Antibody variants against ribosomal protein uS19

Let us begin with a tyrosine. It sits on a strand of our target, small ribosomal subunit protein uS19, and offers a binder an aromatic ring to rest against and a backbone to hydrogen-bond with. Around it lie small hydrophobic side chains and a scattering of lysines.

The target sequence: MPRSVKKGPFYDNHLLVKVLKQKDLKNKKVIKTWSRRSTILPQFRGNTFAVYNGRVHIPVYINEDMVGHKLGEFSPTRTYRGHDKKDKKIQKK

The starting binder, an antibody Fv: VH: EVQLVQSGAEVKKPGESLKISCKGSGYDFDNYNIGWVRQMPGKGLEWMGIINEAIDFLRYSPSFQGQVTISADKSITTAYLQWSSLKASDTAMYYCARGSIHFHPGVVDLWGQGTLVTVSS VL: DIVMTQTPLSSPVTLGQPASISCRSSQSLVSRFYPTQLSWLQQRPGQPPRLLIYEVSNRFSGVPDRFSGSGAGTDFTLKISRVEAEDVGVYYCMQGKQGPYTFGGGTKVEIK

Predicted starting complex, target first:
């Protein structure tokens, strides 16, 4: 078996299944997930994932340039400004 | 057709409770965040917080954390802003506004007509 | 929080003349993955705010082409090429890059 058949980066398959089920819909539903470790696949583009950060699910719209990054990179576990003040940031609007 | 309709003006006394509403219609409510914005008399706009109940997303601006409660009921496409004990300094115009969770992140494209809240003795 | 600073505070303008409004953010609004999330809003007297410009330079639906936005990084400008009577009101910039969303202090445009 060729080494080139090795599986790509980690992702939870249930995410890809959900993405493919709504591939042709105009009004896609948000995909709620806890899978911070999943790699963003090319098929994920144009979908929004609500990614858990330990407290809430943060909506993350998938753009072309995000492919190859992990979902959790866009749903931080702490506010980047809240290190001593316990402030919470608003992720979208 | 597509609109955010807010509850009517309120005149209250200090210490009273109040819950105002923002009903979205003509669009898929779950695909949009709803934010609340305060405008004190003669002043600018202040972002209070943002909610999307369908995905359990709720965030308060730091200066409003613990001062108000933001909630929603997606079954009737309505968001709420609530005080347990009003102060005279809560006298302001309150707007709701929406932003898509799918397109153009960080954009607010539709505003309600506003709810004037007056708190005086 | 990202602080948004607008200048001028007031802009009295002769009808038909241009107006220019500046907005500066306390930190860069550049995003690696999204267009820059800088919006301009108009609030006419007695009315709610309405969206004019999103993502720095995109006019929202129904907004006349005399309104234009420009800028990058921390410095942004709204221009009205020929001010009309209906343009009287207060203009706000808004950043949507990070929560909490924040507004500039506003610029009042008046006909003199």

Every structure and outcome here comes from computation, and none has been tested at the bench. Numbering runs sequentially along each chain rather than by an antibody scheme. Binder residues are labelled heavy or light, and all others belong to the target.

Our tyrosine is target Tyr61. In the starting model, CDR-L1 covers it and nearby Met66, while CDR-H2 and CDR-H3 meet over target Val30 and Pro59. Heavy Asp28 and heavy Asp56 form salt bridges with target Lys29 and Lys32, respectively. Each variant is made from the best design so far, which I call the current lead, and is compared with it.

1. We start in CDR-L1 with light Tyr34→Gly. This tyrosine lies against target Tyr61 and Met66 and hydrogen-bonds to the Tyr61 backbone. With the replacement, predicted binding weakens. The complex has no reliable modelled arrangement, so I cannot describe new contacts, but glycine has neither ring nor hydroxyl, and their loss is the likely cost.

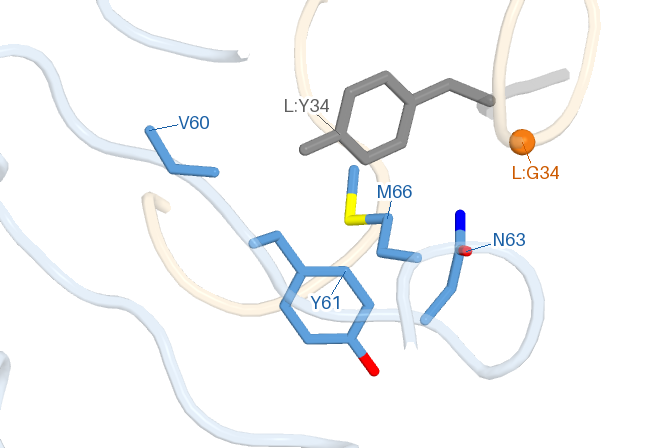
Light Tyr34→Gly, with the old side chain in gray, the new residue in orange, and target Val60, Tyr61, Asn63 and Met66 in blue. These views use one predicted model apiece and draw its polar contacts as dashes; the text follows the consensus of the predictions, so the two can differ.

2. Heavy Ile50→Thr changes a CDR-H2 residue that has no consistent contact with the target. The computed ranking places this variant level with the current lead, so we keep the starting design. The binder shifts on the target, yet threonine makes no lasting contact either, which may be why a smaller, more polar side chain is tolerated.

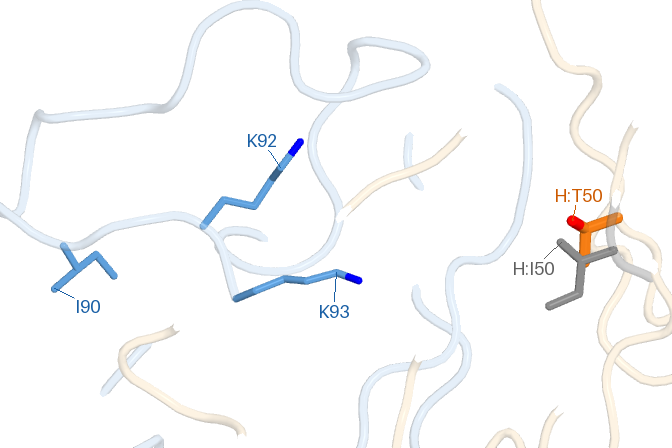
Heavy Ile50→Thr, with target Ile90, Lys92 and Lys93.

3. In CDR-H3 we have heavy His102→Leu. The histidine rests on target Val30 and Thr48 and hydrogen-bonds to Thr48. This variant is predicted to associate less readily than the current lead. Its placement is too uncertain to read contacts from, but a leucine side chain cannot hydrogen-bond, so I suspect Thr48 loses a useful polar partner.

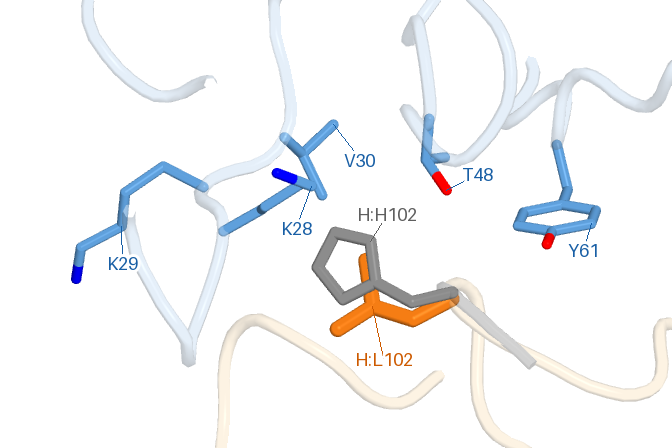
Heavy His102→Leu, with target Lys28, Lys29, Val30, Thr48 and Tyr61.

4. Next door is heavy Phe103→Glu, where the phenylalanine only grazes target Tyr61. The bottom line is improved predicted binding, and this variant becomes the current lead. The binder repositions, and both the glutamate and heavy His102 now lie against Tyr61. A flexible side chain may fit beside that ring better than a rigid one, and a negative charge may suit this lysine-rich target, although no new salt bridge appears.

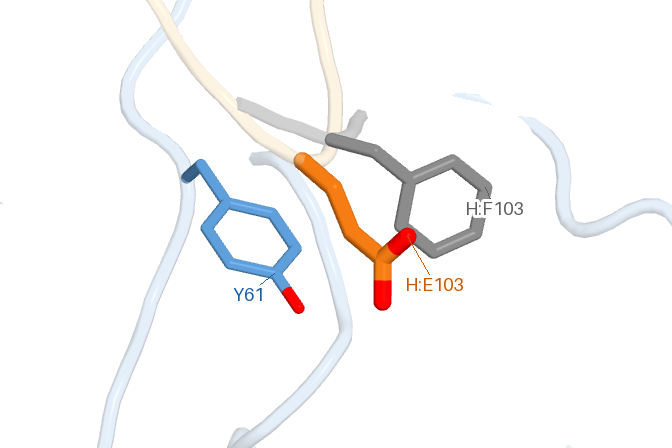
Heavy Phe103→Glu, with target Tyr61.

5. Now two replacements come together, heavy Arg59→Phe in CDR-H2 and light Tyr101→Asn in CDR-L3. The arginine brushes target Asn53, Val56, Ile58, Ile90 and Lys93, while the tyrosine leans on Lys93. Against the target, the variant is expected to perform worse than the current lead. Neither new residue keeps hold of the target. As the binder moves, heavy Asp28 regains its salt bridge to Lys29, heavy Asn31 bonds to the Lys28 backbone and heavy Pro105 meets Tyr61. These gains apparently fall short of the losses, and we cannot assign the cost to either replacement alone.

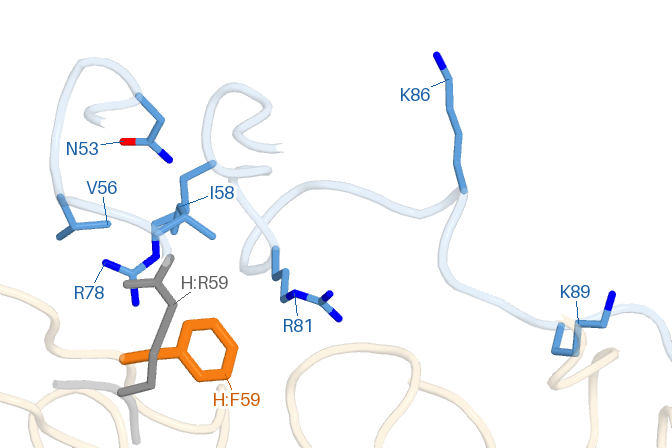
Heavy Arg59→Phe, with target Asn53, Val56, Ile58, Arg78, Arg81, Lys86 and Lys89.

6. Light Gly96→Ser adds a small side chain at a CDR-L3 position with no regular target contact. With this replacement, predicted binding improves, and we carry it forward alongside heavy Glu103. The serine does not engage the target either, though heavy Asn31 gains a hydrogen bond to the backbone of target Lys28. Serine might steady the loop, being less flexible than glycine, but the local contacts do not explain the result.

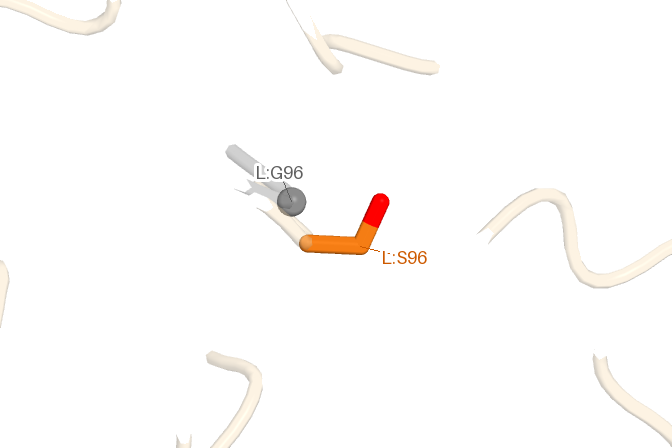
Light Gly96→Ser, with no target residue near enough to be drawn.

7. In the same loop, light Gly99→Gln replaces another glycine that lacks a stable partner on the target. The prediction puts it level with the current lead, which we keep. Glutamine finds no partner either, so the added side chain seems neither to help nor to obstruct.

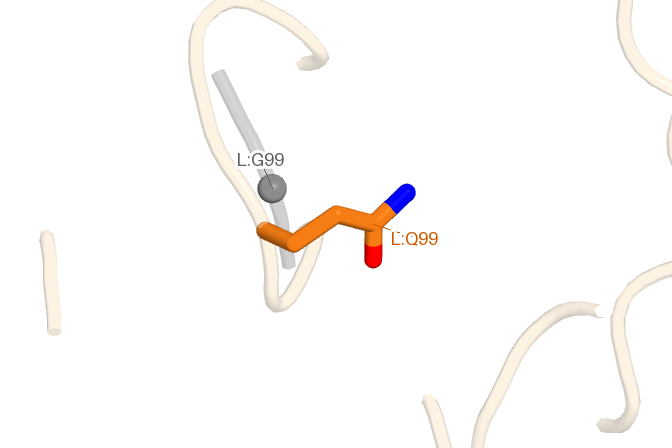
Light Gly99→Gln, with no target residue near enough to be drawn.

8. Back in CDR-H3, heavy Pro105→Leu replaces a proline that sits against target Tyr61. The variant is modelled as associating less readily than the current lead. Leucine does not maintain that contact, although heavy His102 gains packing against target Thr48. Proline rings often stack well on aromatic rings and also restrain the backbone, so the loss could be one of fit, loop shape or both.

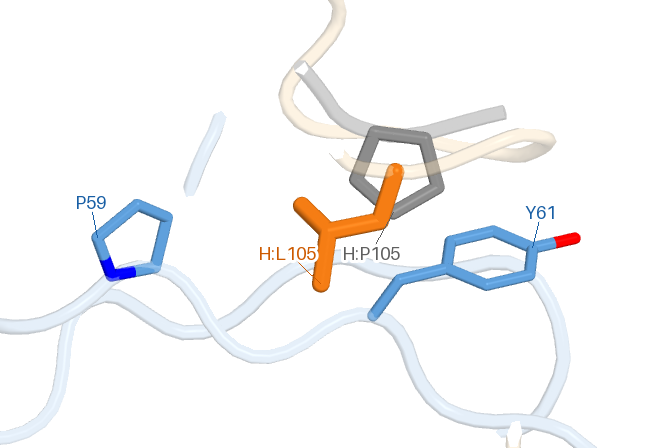
Heavy Pro105→Leu, with target Pro59 and Tyr61.

9. Heavy Phe57→Ile takes us to CDR-H2, where the phenylalanine covers target Ile58 and Pro59. The bottom line here is poorer predicted binding. Isoleucine reaches only Pro59, the binder shifts, and heavy Ile55 loses its own contact with that proline. Being hydrophobic is apparently not enough, and this stretch of strand probably favors the reach and flat face of a ring.

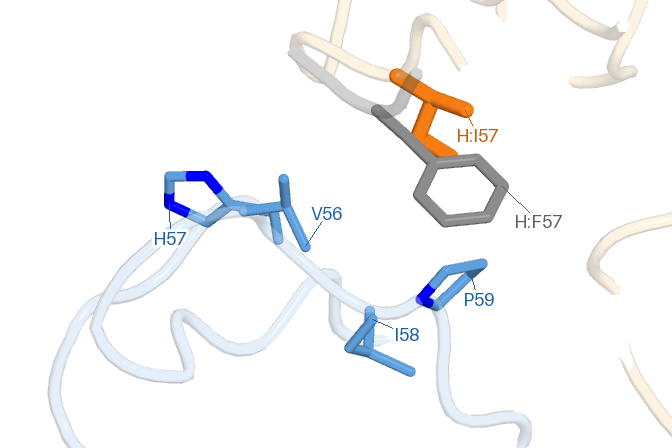
Heavy Phe57→Ile, with target Val56, His57, Ile58 and Pro59.

10. Light Arg32→Lys exchanges one positive residue for another in CDR-L1, where the arginine just skims target His69. In the prediction, the variant performs on par with the current lead and is not carried forward. Lysine makes an equally faint contact with target Asp65, suggesting a peripheral position where either side chain will do.

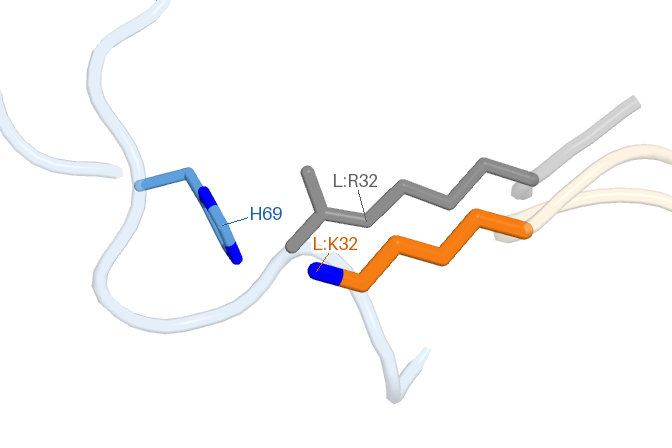
Light Arg32→Lys, with target His69.

11. Light Tyr34→Gly returns, now in a binder carrying heavy Glu103 and light Ser96. The tyrosine still lies on target Tyr61 and Met66 and bonds to the Tyr61 backbone. With glycine here, predicted binding weakens sharply. The binder moves, and the glycine manages only a glancing contact with target Asn63. Seeing a loss in both backgrounds supports the idea that this tyrosine's packing and hydrogen bond anchor the light chain.

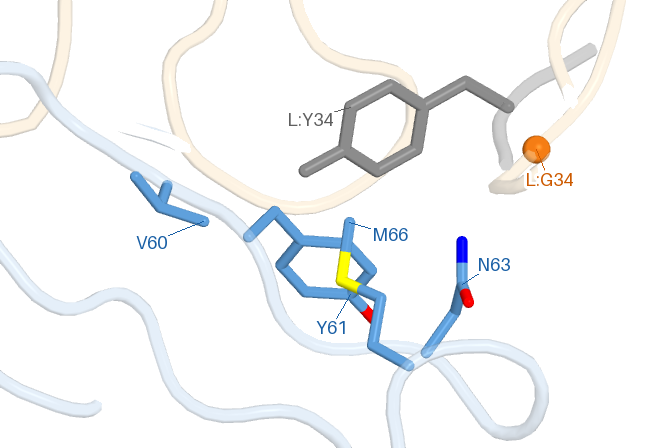
Light Tyr34→Gly, with target Val60, Tyr61, Asn63 and Met66.

12. Heavy His102→Asn revisits the histidine that hydrogen-bonds to target Thr48. The computed ranking sets this variant level with the current lead, so histidine stays. Asparagine makes the same bond, and heavy Ile101 gains packing against Thr48. Taken together with the leucine variant, this suggests that hydrogen bonding matters more here than the histidine ring does.

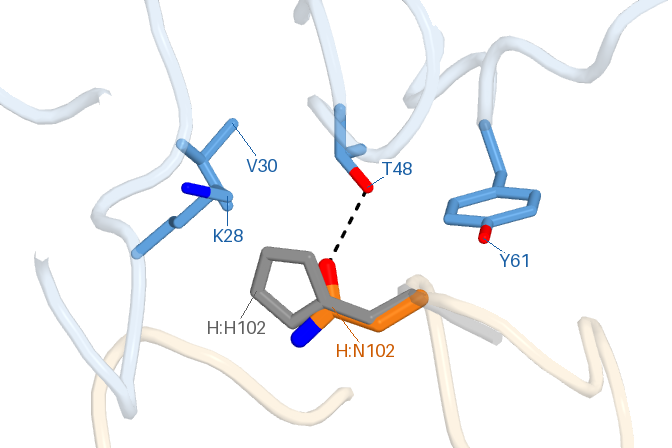
Heavy His102→Asn, with target Lys28, Val30, Thr48 and Tyr61.

13. Consider heavy Asp56→Gly together with heavy Ile101→Phe. The aspartate, in CDR-H2, lies against target Lys32 and forms a salt bridge with it. The isoleucine, in CDR-H3, contacts Val30 and Pro59, while its backbone bonds to Thr48. This variant is expected to associate less readily than the current lead. In the shifted complex, glycine merely brushes target Val56 and His57, phenylalanine covers Val30, Thr48 and Pro59, and heavy His102 also settles against Thr48. The salt bridge and the backbone bond are gone, and the extra packing seems not to compensate, but either replacement could be responsible.

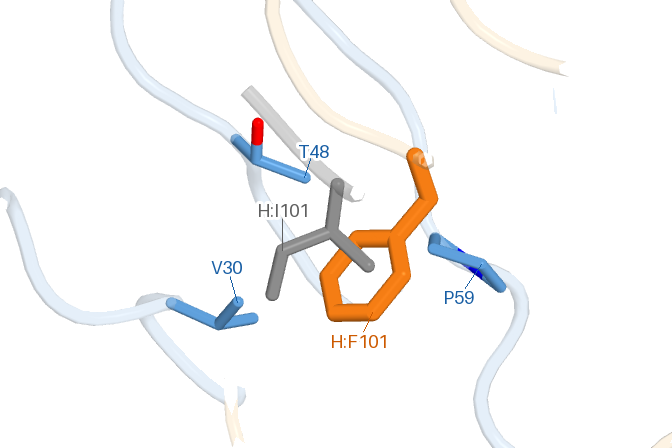
Heavy Ile101→Phe, with target Val30, Thr48 and Pro59.

14. Heavy His102→Asn now comes paired with heavy Val108→Ile, also in CDR-H3. The histidine bonds to target Thr48, and the valine has no persistent target contact. The bottom line is that predicted binding is unaffected, and the current lead stands. Asparagine again preserves the bond, while isoleucine stays out of the interface and appears to add nothing.

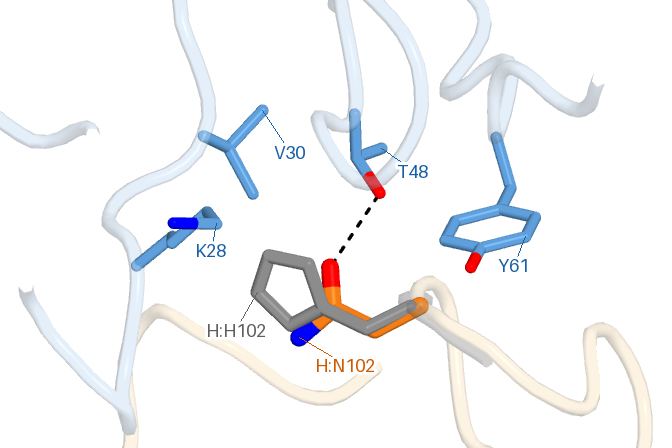
Heavy His102→Asn in the paired variant, with target Lys28, Val30, Thr48 and Tyr61.

15. Heavy Arg59→Lys changes an arginine that, in the current lead, sits close to another positive residue, target Arg55. Against the target, the variant is predicted to perform on par with the current lead, which we retain. Lysine makes only slight contact with target Ile58. It keeps the positive charge and gains little packing, which may explain why so little changes.

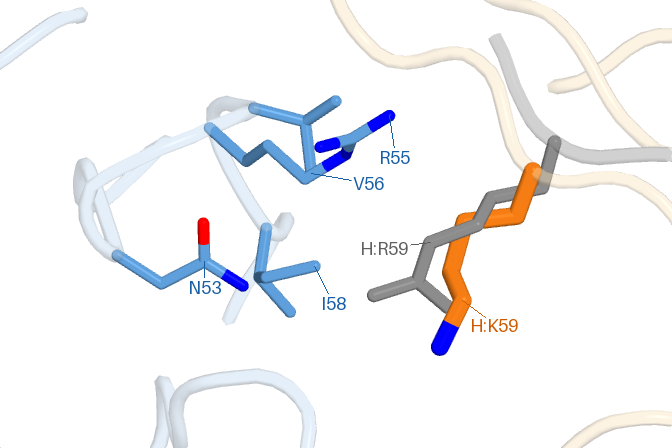
Heavy Arg59→Lys, with target Asn53, Arg55, Val56 and Ile58.

16. Heavy Arg59→Asn arrives with heavy Gly99→Val. The arginine is again near target Arg55, and the glycine, in CDR-H3, has no sustained target contact. The computed ranking places this variant above the current lead, and both replacements are carried forward. The binder resettles with asparagine against target Lys92, while valine makes no regular contact. Heavy Asn31 gains a hydrogen bond to the Val30 backbone, heavy Asp56 bonds backbone to backbone with His57, and heavy Phe57 extends onto that histidine. Relief of charge repulsion is plausible, and so is a reshaping of CDR-H3 by valine, but this variant cannot separate them.

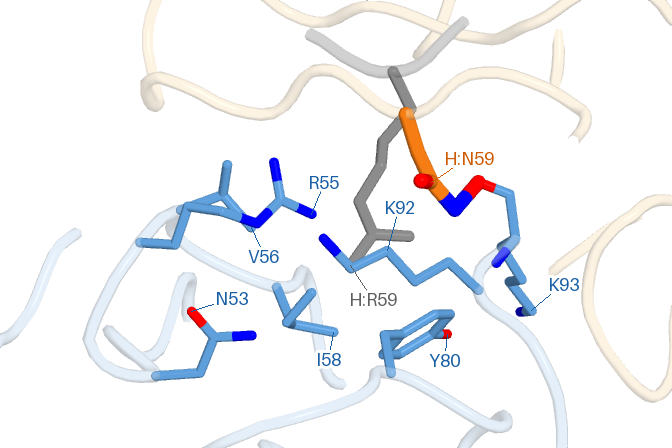
Heavy Arg59→Asn, with target Asn53, Arg55, Val56, Ile58, Tyr80, Lys92 and Lys93.

17. In CDR-H1, heavy Asp28→Trp replaces the aspartate that forms a salt bridge with target Lys29. With tryptophan, predicted binding holds steady, and we keep the aspartate. The large ring lies against target Asn27 and Lys29, so new packing may roughly repay the lost charge pair.

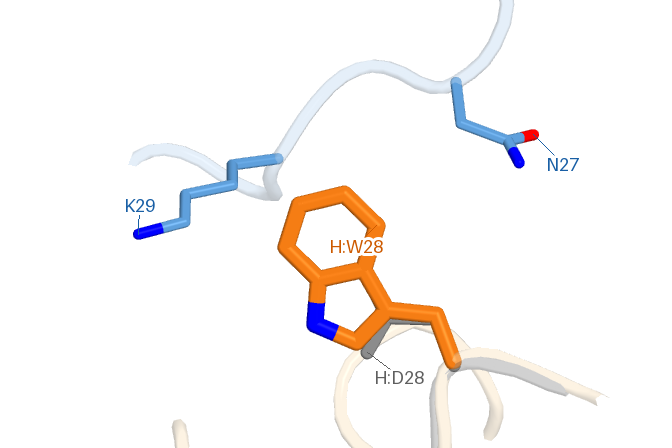
Heavy Asp28→Trp, with target Asn27 and Lys29.

The best design overall is variant 16, which carries heavy Arg59→Asn, heavy Gly99→Val, heavy Phe103→Glu and light Gly96→Ser. It is predicted to bind far better than the starting design, and its interface is modelled with confidence.

Its sequence: VH: EVQLVQSGAEVKKPGESLKISCKGSGYDFDNYNIGWVRQMPGKGLEWMGIINEAIDFLNYSPSFQGQVTISADKSITTAYLQWSSLKASDTAMYYCARVSIHEHPGVVDLWGQGTLVTVSS VL: DIVMTQTPLSSPVTLGQPASISCRSSQSLVSRFYPTQLSWLQQRPGQPPRLLIYEVSNRFSGVPDRFSGSGAGTDFTLKISRVEAEDVGVYYCMQSKQGPYTFGGGTKVEIK

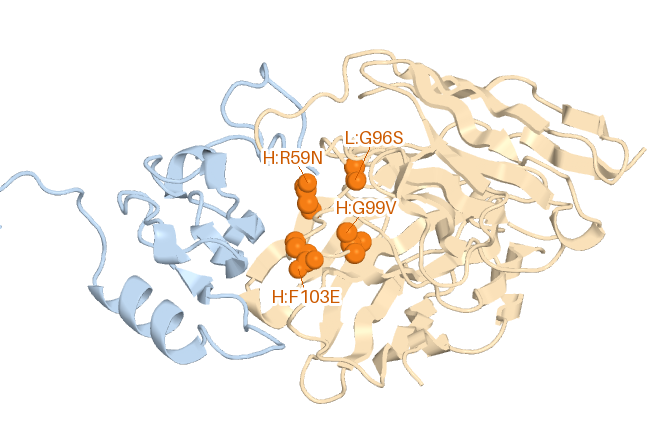
The whole final complex, with the target in pale blue, the binder in pale orange and the side chains that differ from the start as orange spheres.

So what does this target want? Around target Tyr61, the predictions favor tyrosine at light 34, proline at heavy 105, and glutamate over phenylalanine at heavy 103. Along target Val56 to Pro59 they favor an aromatic ring at heavy 57, and opposite Thr48 a hydrogen-bonding side chain at heavy 102, either histidine or asparagine. Light Phe33 and heavy Ile55 add hydrophobic contact, though neither is varied here.

The predictions also favor keeping heavy Asp56 with heavy Ile101, and combining heavy Asn59 with heavy Val99, with evidence only for each pair as a whole. Serine is preferred to glycine at light 96, and heavy 28 accepts aspartate or tryptophan. What the predictions advise against is stripping the side chain from light 34, or putting a branched hydrophobic residue in place of the ring at heavy 57, the polar group at heavy 102 or the proline at heavy 105.